Interviewer: The surface this binder covers is a stretch of strands, flanked by helices and loops, on a bacterial toxin.

The target sequence is: MTRIIVKELIWDRVNLEHIKKHNVSKEEAEEAKNFILHWKTHTKRYLVVSRVGSRLISMVLNRKSTGKYYPVTARDSGKNERRRAYDKEKKQNS

The starting minibinder, 63 residues long, is: MSRAERREMLEEWRGWLRDALADFKRVAADPRASGEERAKALFLVRMFEADIRLSDREIEALS

This is the structural model for those sequences.
């Protein structure tokens, strides 16, 4: 079972500075907690894809505890992530 | 999820880790960063190097 609910994002100077380099604000990342796609990759890491305004944003999250995740990186979604997000949104809007 | 779909997702994830790892390595080696910032970056580097190794193995197995 790979379902996750992100209640809290844990921020420090390191991850805030990192996502700024990808033109993602803290506020955008906080909104991205309400993702439309996710999958577990290894151990405590997850990739989530979220619609934030007109952007599709992907985040890599490190699970710290139930509901608490540390964003490792965030940036505009890649081609495969965008394709899957569009397909999911069409399904939800049908 | 199909085998091909899982491989694609792992390849995308590996790319994300590689990009983040490169940035954290830069921070870990940056003399302008605080000692705390460098230590956190180094810890993340070690964690993600292990994740990338596992990703490589799984991607190969799915190829």
């Amino acid at each position: 079972m790979t379902r996750i609910i992100v209640k809290e994002l844990i921020w420090d100077r390191v991850n805030l500075e990192h996502i700024k380099k990808h033109n993602v604000s803290k506020e955008e990342a906080e909104e991205a907690k309400n993702f439309i796609l996710h999958w577990k990759t290894h151990t405590k890491r997850y990739l989530v894809v979220s619609r934030v305004g007109s952007r599709l944003i992907s985040m890599v999250l490190n699970r710290k505890s139930t509901g608490k995740y540390y964003p490792v990186t965030a940036r505009d979604s890649g081609k495969n992530e965008r394709r899957r997000a569009y397909d999911k949104e069409k399904k939800q809007n049908s | 999820m199909s085998r091909a779909e899982r491989r694609e997702m792992l390849e995308e994830w590996r790319g994300w880790l590689r990009d983040a790892l490169a940035d954290f390595k830069r921070v870990a080696a940056d003399p302008r960063a605080s000692g705390e910032e460098r230590a956190k970056a180094l810890f993340l580097v070690r964690m993600f190097e292990a994740d990338i190794r596992l990703s490589d193995r799984e991607i190969e197995a799915l190829s």

How are its variants compared?

Designer: Each step makes one replacement in the template, meaning the best design so far. All structures and binding effects are computed predictions, with no experimental measurements behind them.

Interviewer: What happens with M9->R, in the binder's first helix?

Designer: M9 rests against the target's W39. The variant ranks lower, so methionine stays. There is no reliable model of the arginine complex, but a charge may be unwelcome beside that aromatic ring.

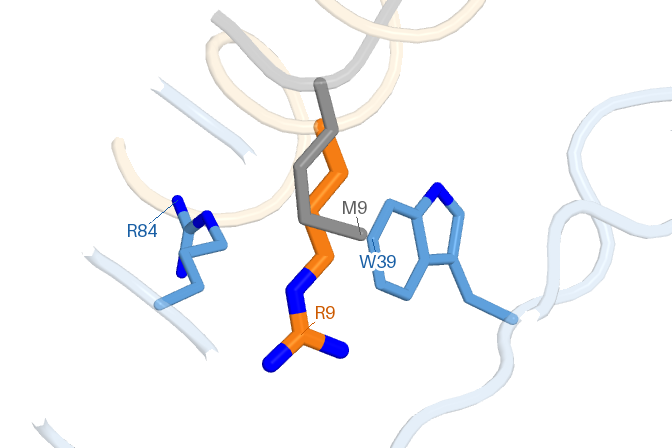
M9->R near the target's W39 and R84, with the old side chain gray, the new one orange and target residues blue. These views use one predicted model apiece and draw its polar contacts as dashes; the text goes by what most predictions agree on, which may be fewer bonds.

Interviewer: And W16->Y, further along that helix?

Designer: W16 lies against the target's S58, V60, T73, R75 and E81, hydrogen bonding to E81. Predicted affinity increases, and this becomes the template. Tyrosine keeps the E81 bond, trades T73 for the target's L47 and adds a hydrogen bond to its G78 backbone. The hydroxyl probably suits this partly polar site.

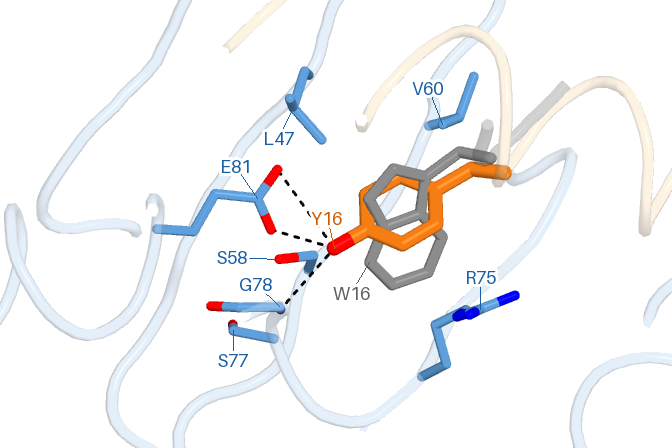
W16->Y among the target's L47, S58, V60, R75, G78 and E81.

Interviewer: What about Y16->V?

Designer: Y16 has the packing and two hydrogen bonds just described. Valine scores below the template and is dropped. It touches only the target's R75, apparently too short to fill the site, and its side chain cannot hydrogen bond.

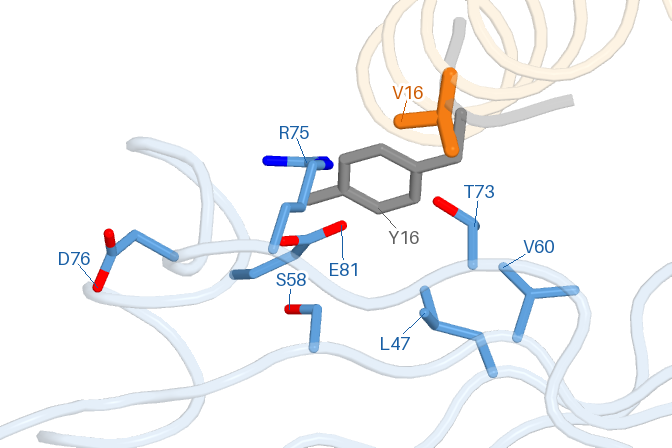
Y16->V among the target's L47, S58, V60, R75 and E81.

Interviewer: How does F24->E fare?

Designer: F24, late in the first helix, contacts the target's V14. Predicted affinity decreases sharply, so phenylalanine remains. The complex is too uncertain to read contacts from, though placing a carboxylate against a nonpolar patch is a likely cost.

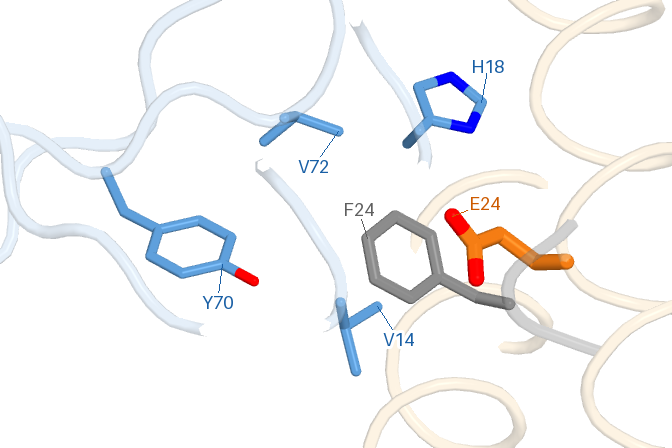
F24->E beside the target's V14, H18, Y70 and V72.

Interviewer: Near the start of that helix, what does E5->Q do?

Designer: E5 forms a salt bridge with the target's R84. The ranking hardly moves, and the template stands. Glutamine only grazes the target's N80 and R83, suggesting that the bridge contributes little.

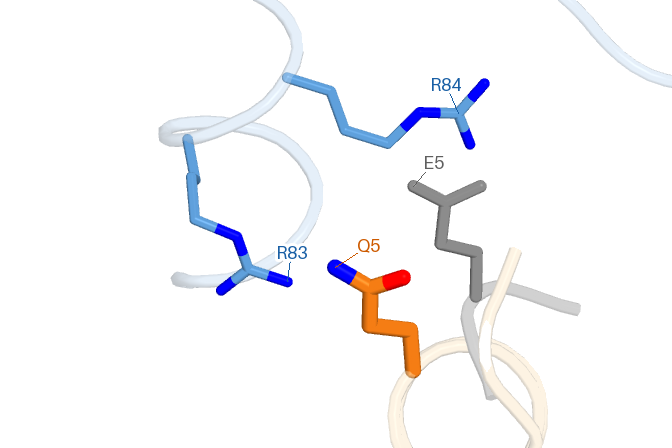
E5->Q near the target's R83 and R84.

Interviewer: And D51->Y, in the second helix?

Designer: D51 touches the target's H42 and R45, with a salt bridge to R45. This replacement ranks lower and is set aside. Tyrosine still touches both but loses the bridge, while the binder's E8 and E12 lose contacts with the target's R83 and N80. The lost charge or the added bulk could be responsible.

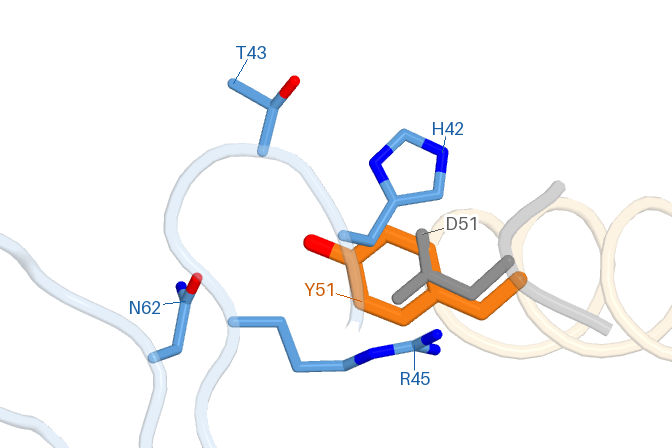
D51->Y beside the target's H42, T43, R45 and N62.

Interviewer: Back in the first helix, what comes of W13->Y?

Designer: W13 sits against the target's T41, H42, R45, L47 and V60. The variant scores far above the template and takes its place. Tyrosine retains all that packing except R45 and hydrogen bonds to T41 and H42. Elsewhere, the binder's R6 bonds to the target's T41 backbone, and its E8 pairs with the target's R84. A smaller ring with a polar tip may let the helix settle better.

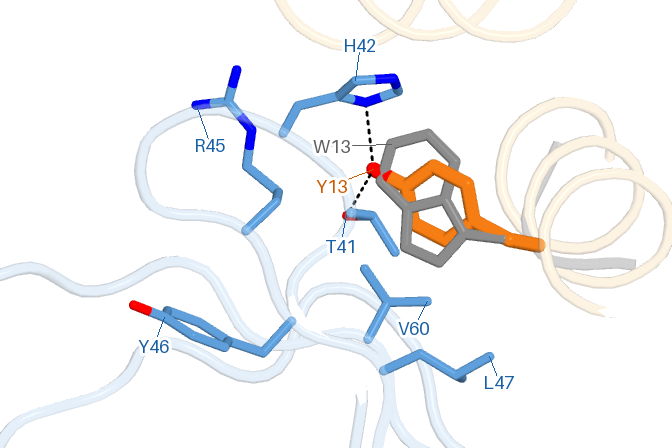
W13->Y among the target's T41, H42, R45, L47 and V60.

Interviewer: How about its neighbor, E12->T?

Designer: E12 contacts the target's G78, N80 and E81 and hydrogen bonds to the backbone from K79 to E81, close to E81's negative charge. Predicted affinity is about unchanged, so E12 stays. Threonine just brushes the target's L47, N80 and E81. Relief from repulsion may offset the lost bonds.

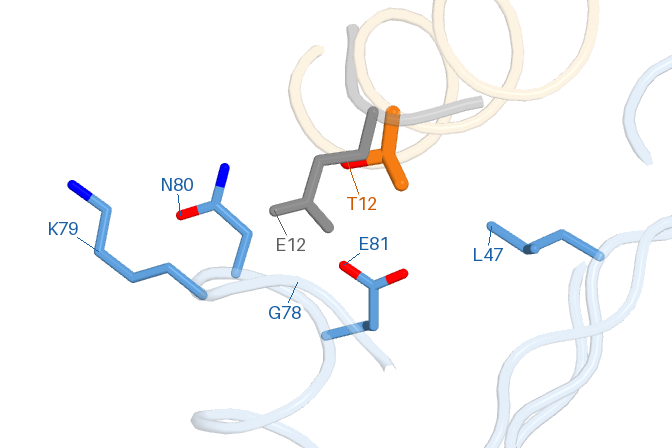
E12->T near the target's L47, G78, K79, N80 and E81.

Interviewer: What does M9->Q give?

Designer: In this template, M9 nestles against the target's W39, T41 and L47. Glutamine ranks far lower and is not kept. It holds only the W39 contact, and the binder's M1 and E5 lose contacts too. Although similar in length to methionine, it ends in a polar amide that probably suits this largely nonpolar patch poorly.

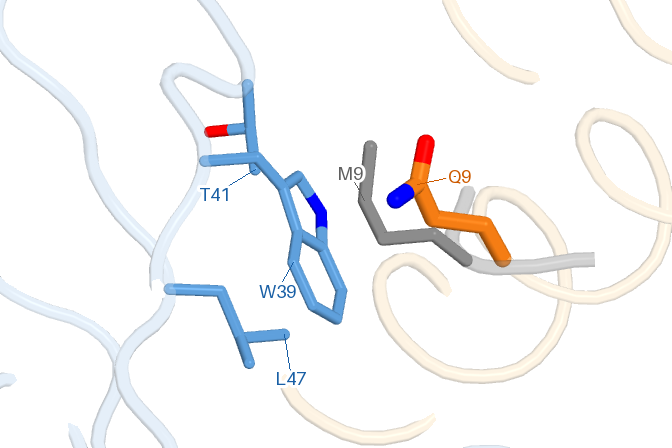
M9->Q beside the target's W39, T41 and L47.

Interviewer: And the step to A20->S?

Designer: A20, in the first helix, lightly touches the target's H18, V72 and T73. The two designs score about level, and alanine remains. Serine hydrogen bonds to H18 and T73, but the binder's Y13 loses its bond to the target's H42. New bonds may also merely repay the cost of taking a hydroxyl out of water.

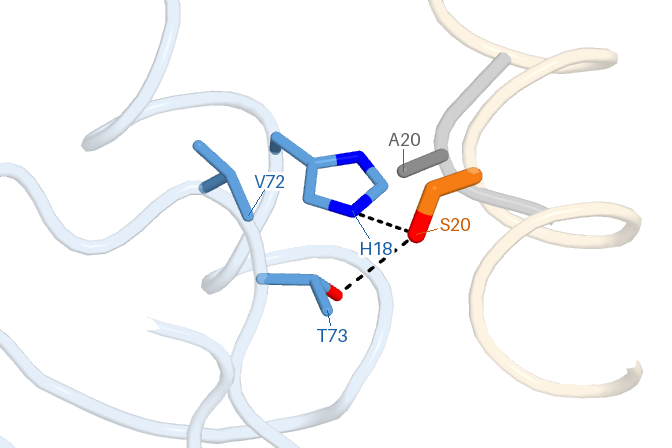
A20->S near the target's H18, V72 and T73.

Interviewer: What happens with F48->I, in the second helix?

Designer: F48 leans on the target's V72. Isoleucine ranks higher and joins the template. It touches the same valine, so that contact alone does not explain the gain. The binder's F24 now reaches the target's H18 and V72, and its L10 meets the target's T41, hinting that a smaller side chain lets others pack closer.

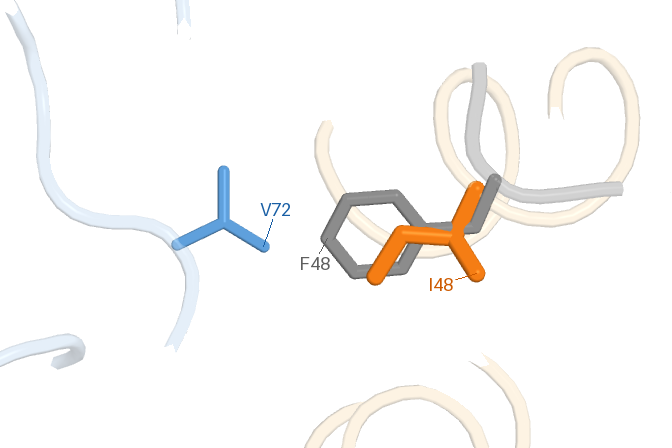
F48->I beside the target's V72.

Interviewer: How does D51->P compare?

Designer: D51 still touches the target's H42 and pairs with its R45. Predicted affinity holds roughly steady, leaving the template as it is. Proline rests on R45, with a backbone hydrogen bond to H42. The salt bridge therefore looks dispensable, making bulk the likelier problem with tyrosine here.

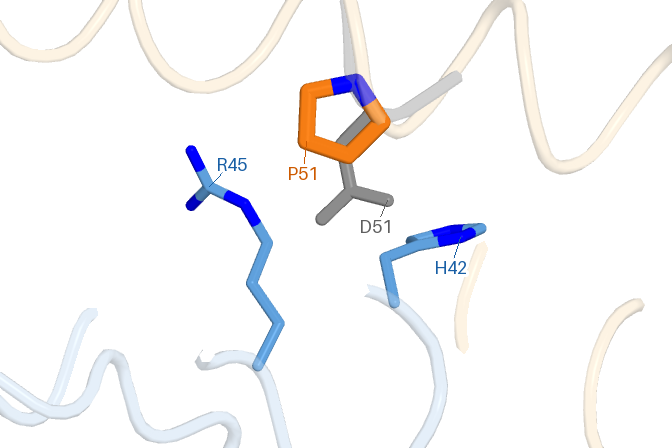
D51->P beside the target's H42 and R45.

Interviewer: And E12->D?

Designer: E12 now bonds to the target's backbone at K79 and E81, and contacts G78, N80 and E81. The variant ranks about equally and is not adopted. Aspartate hydrogen bonds to the target's N80 and remains near E81's like charge. As with threonine, the particular bonds made here seem to matter little.

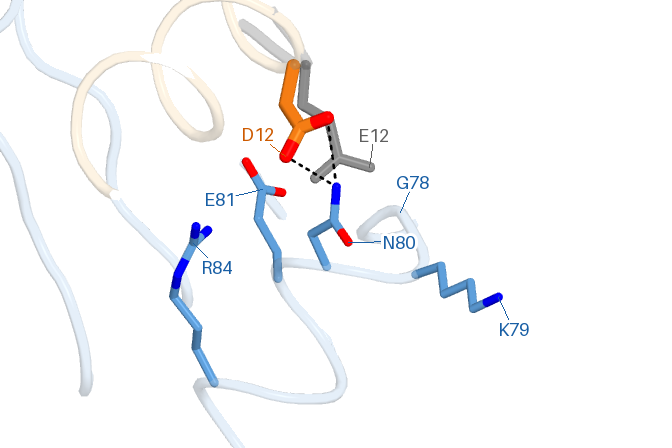
E12->D near the target's G78, K79, N80, E81 and R84.

Interviewer: What about M9->Y?

Designer: M9 spans the target's W39, T41 and L47. Predicted affinity decreases, and methionine is retained. Tyrosine reaches W39 and L47 but misses T41, and the binder's L10 and Y13 each lose a contact. A rigid ring probably fits this patch less well than a flexible nonpolar chain.

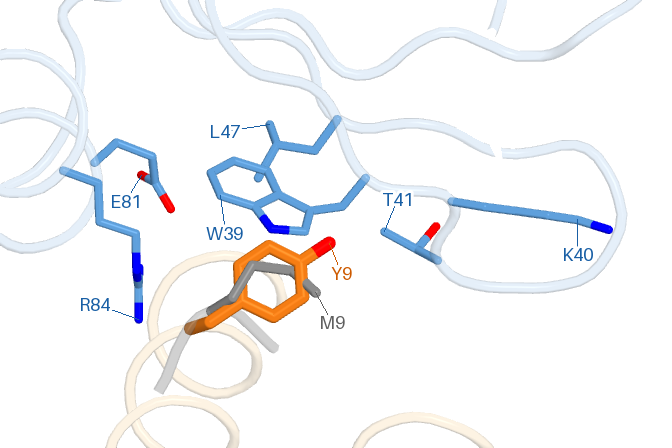
M9->Y among the target's W39, K40, T41 and L47.

Interviewer: What is the effect of D19->S, in the first helix?

Designer: D19 hydrogen bonds to the target's H22 and forms a salt bridge with its R75. Serine scores on a par with the template, which stays. It hydrogen bonds to R75 instead, so a small polar group may be enough.

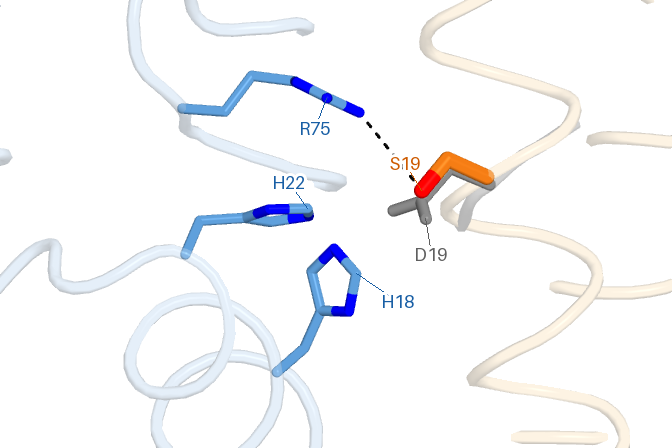
D19->S near the target's H18, H22 and R75.

Interviewer: And E37->R, early in the second helix?

Designer: E37 lies against the target's R13 and V14, with a salt bridge to R13. The rank is essentially the same, so glutamate stays. Arginine touches both despite facing a like charge. Perhaps water screens the charges at this spot.

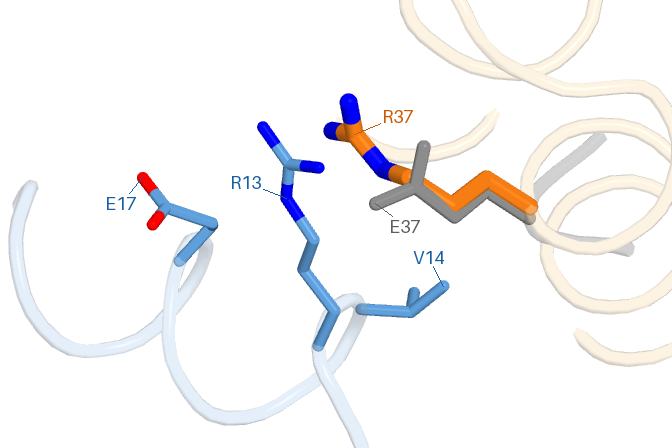
E37->R beside the target's R13, V14 and E17.

Interviewer: How does Y16->H turn out?

Designer: Y16 contacts the target's L47, S58, R75 and E81, bonding to E81 and the G78 backbone. Predicted affinity barely changes, and tyrosine is kept. Histidine loses L47 and G78 but retains the other packing and hydrogen bonds to R75 and E81. Either polar ring seems to serve.

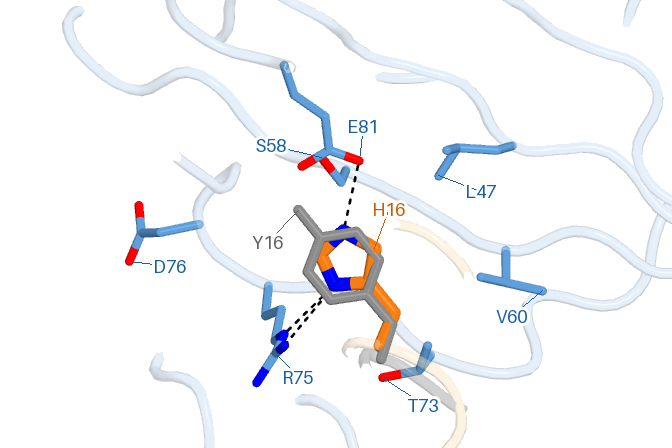
Y16->H among the target's L47, S58, V60, R75 and E81.

Interviewer: Which design ranks highest overall?

Designer: The one carrying W16->Y, W13->Y and F48->I. It scores far above the start, and its interface is predicted with confidence.

Its sequence is: MSRAERREMLEEYRGYLRDALADFKRVAADPRASGEERAKALFLVRMIEADIRLSDREIEALS

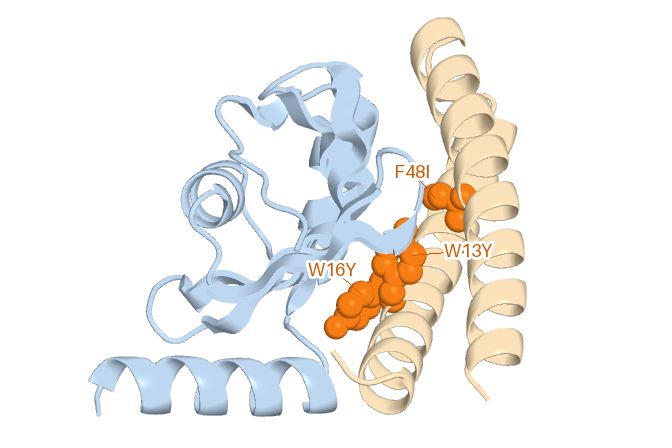
The whole final complex, with the target pale blue, the binder pale orange and its changed side chains Y13, Y16 and I48 as orange spheres.

Interviewer: So what does this target want from a binder?

Designer: The predictions favor an interface carried mainly by binder positions 9, 13, 16 and 24, along one face of the first helix. Position 9 prefers flexible, nonpolar methionine against the target's W39, T41 and L47. Positions 13 and 16 prefer tyrosine to tryptophan, apparently for a compact ring that both packs and hydrogen bonds, and histidine does about as well at 16. The target's V14 and V72 suit hydrophobic partners, with phenylalanine at binder position 24 and isoleucine ahead of phenylalanine at 48.

Binder positions 5, 12, 19, 20 and 37 tolerate the replacements tried, and several salt bridges appear individually optional. The predictions argue against arginine, glutamine or tyrosine at 9, a short nonpolar side chain at 16, a negative charge at 24 and a bulky ring at 51.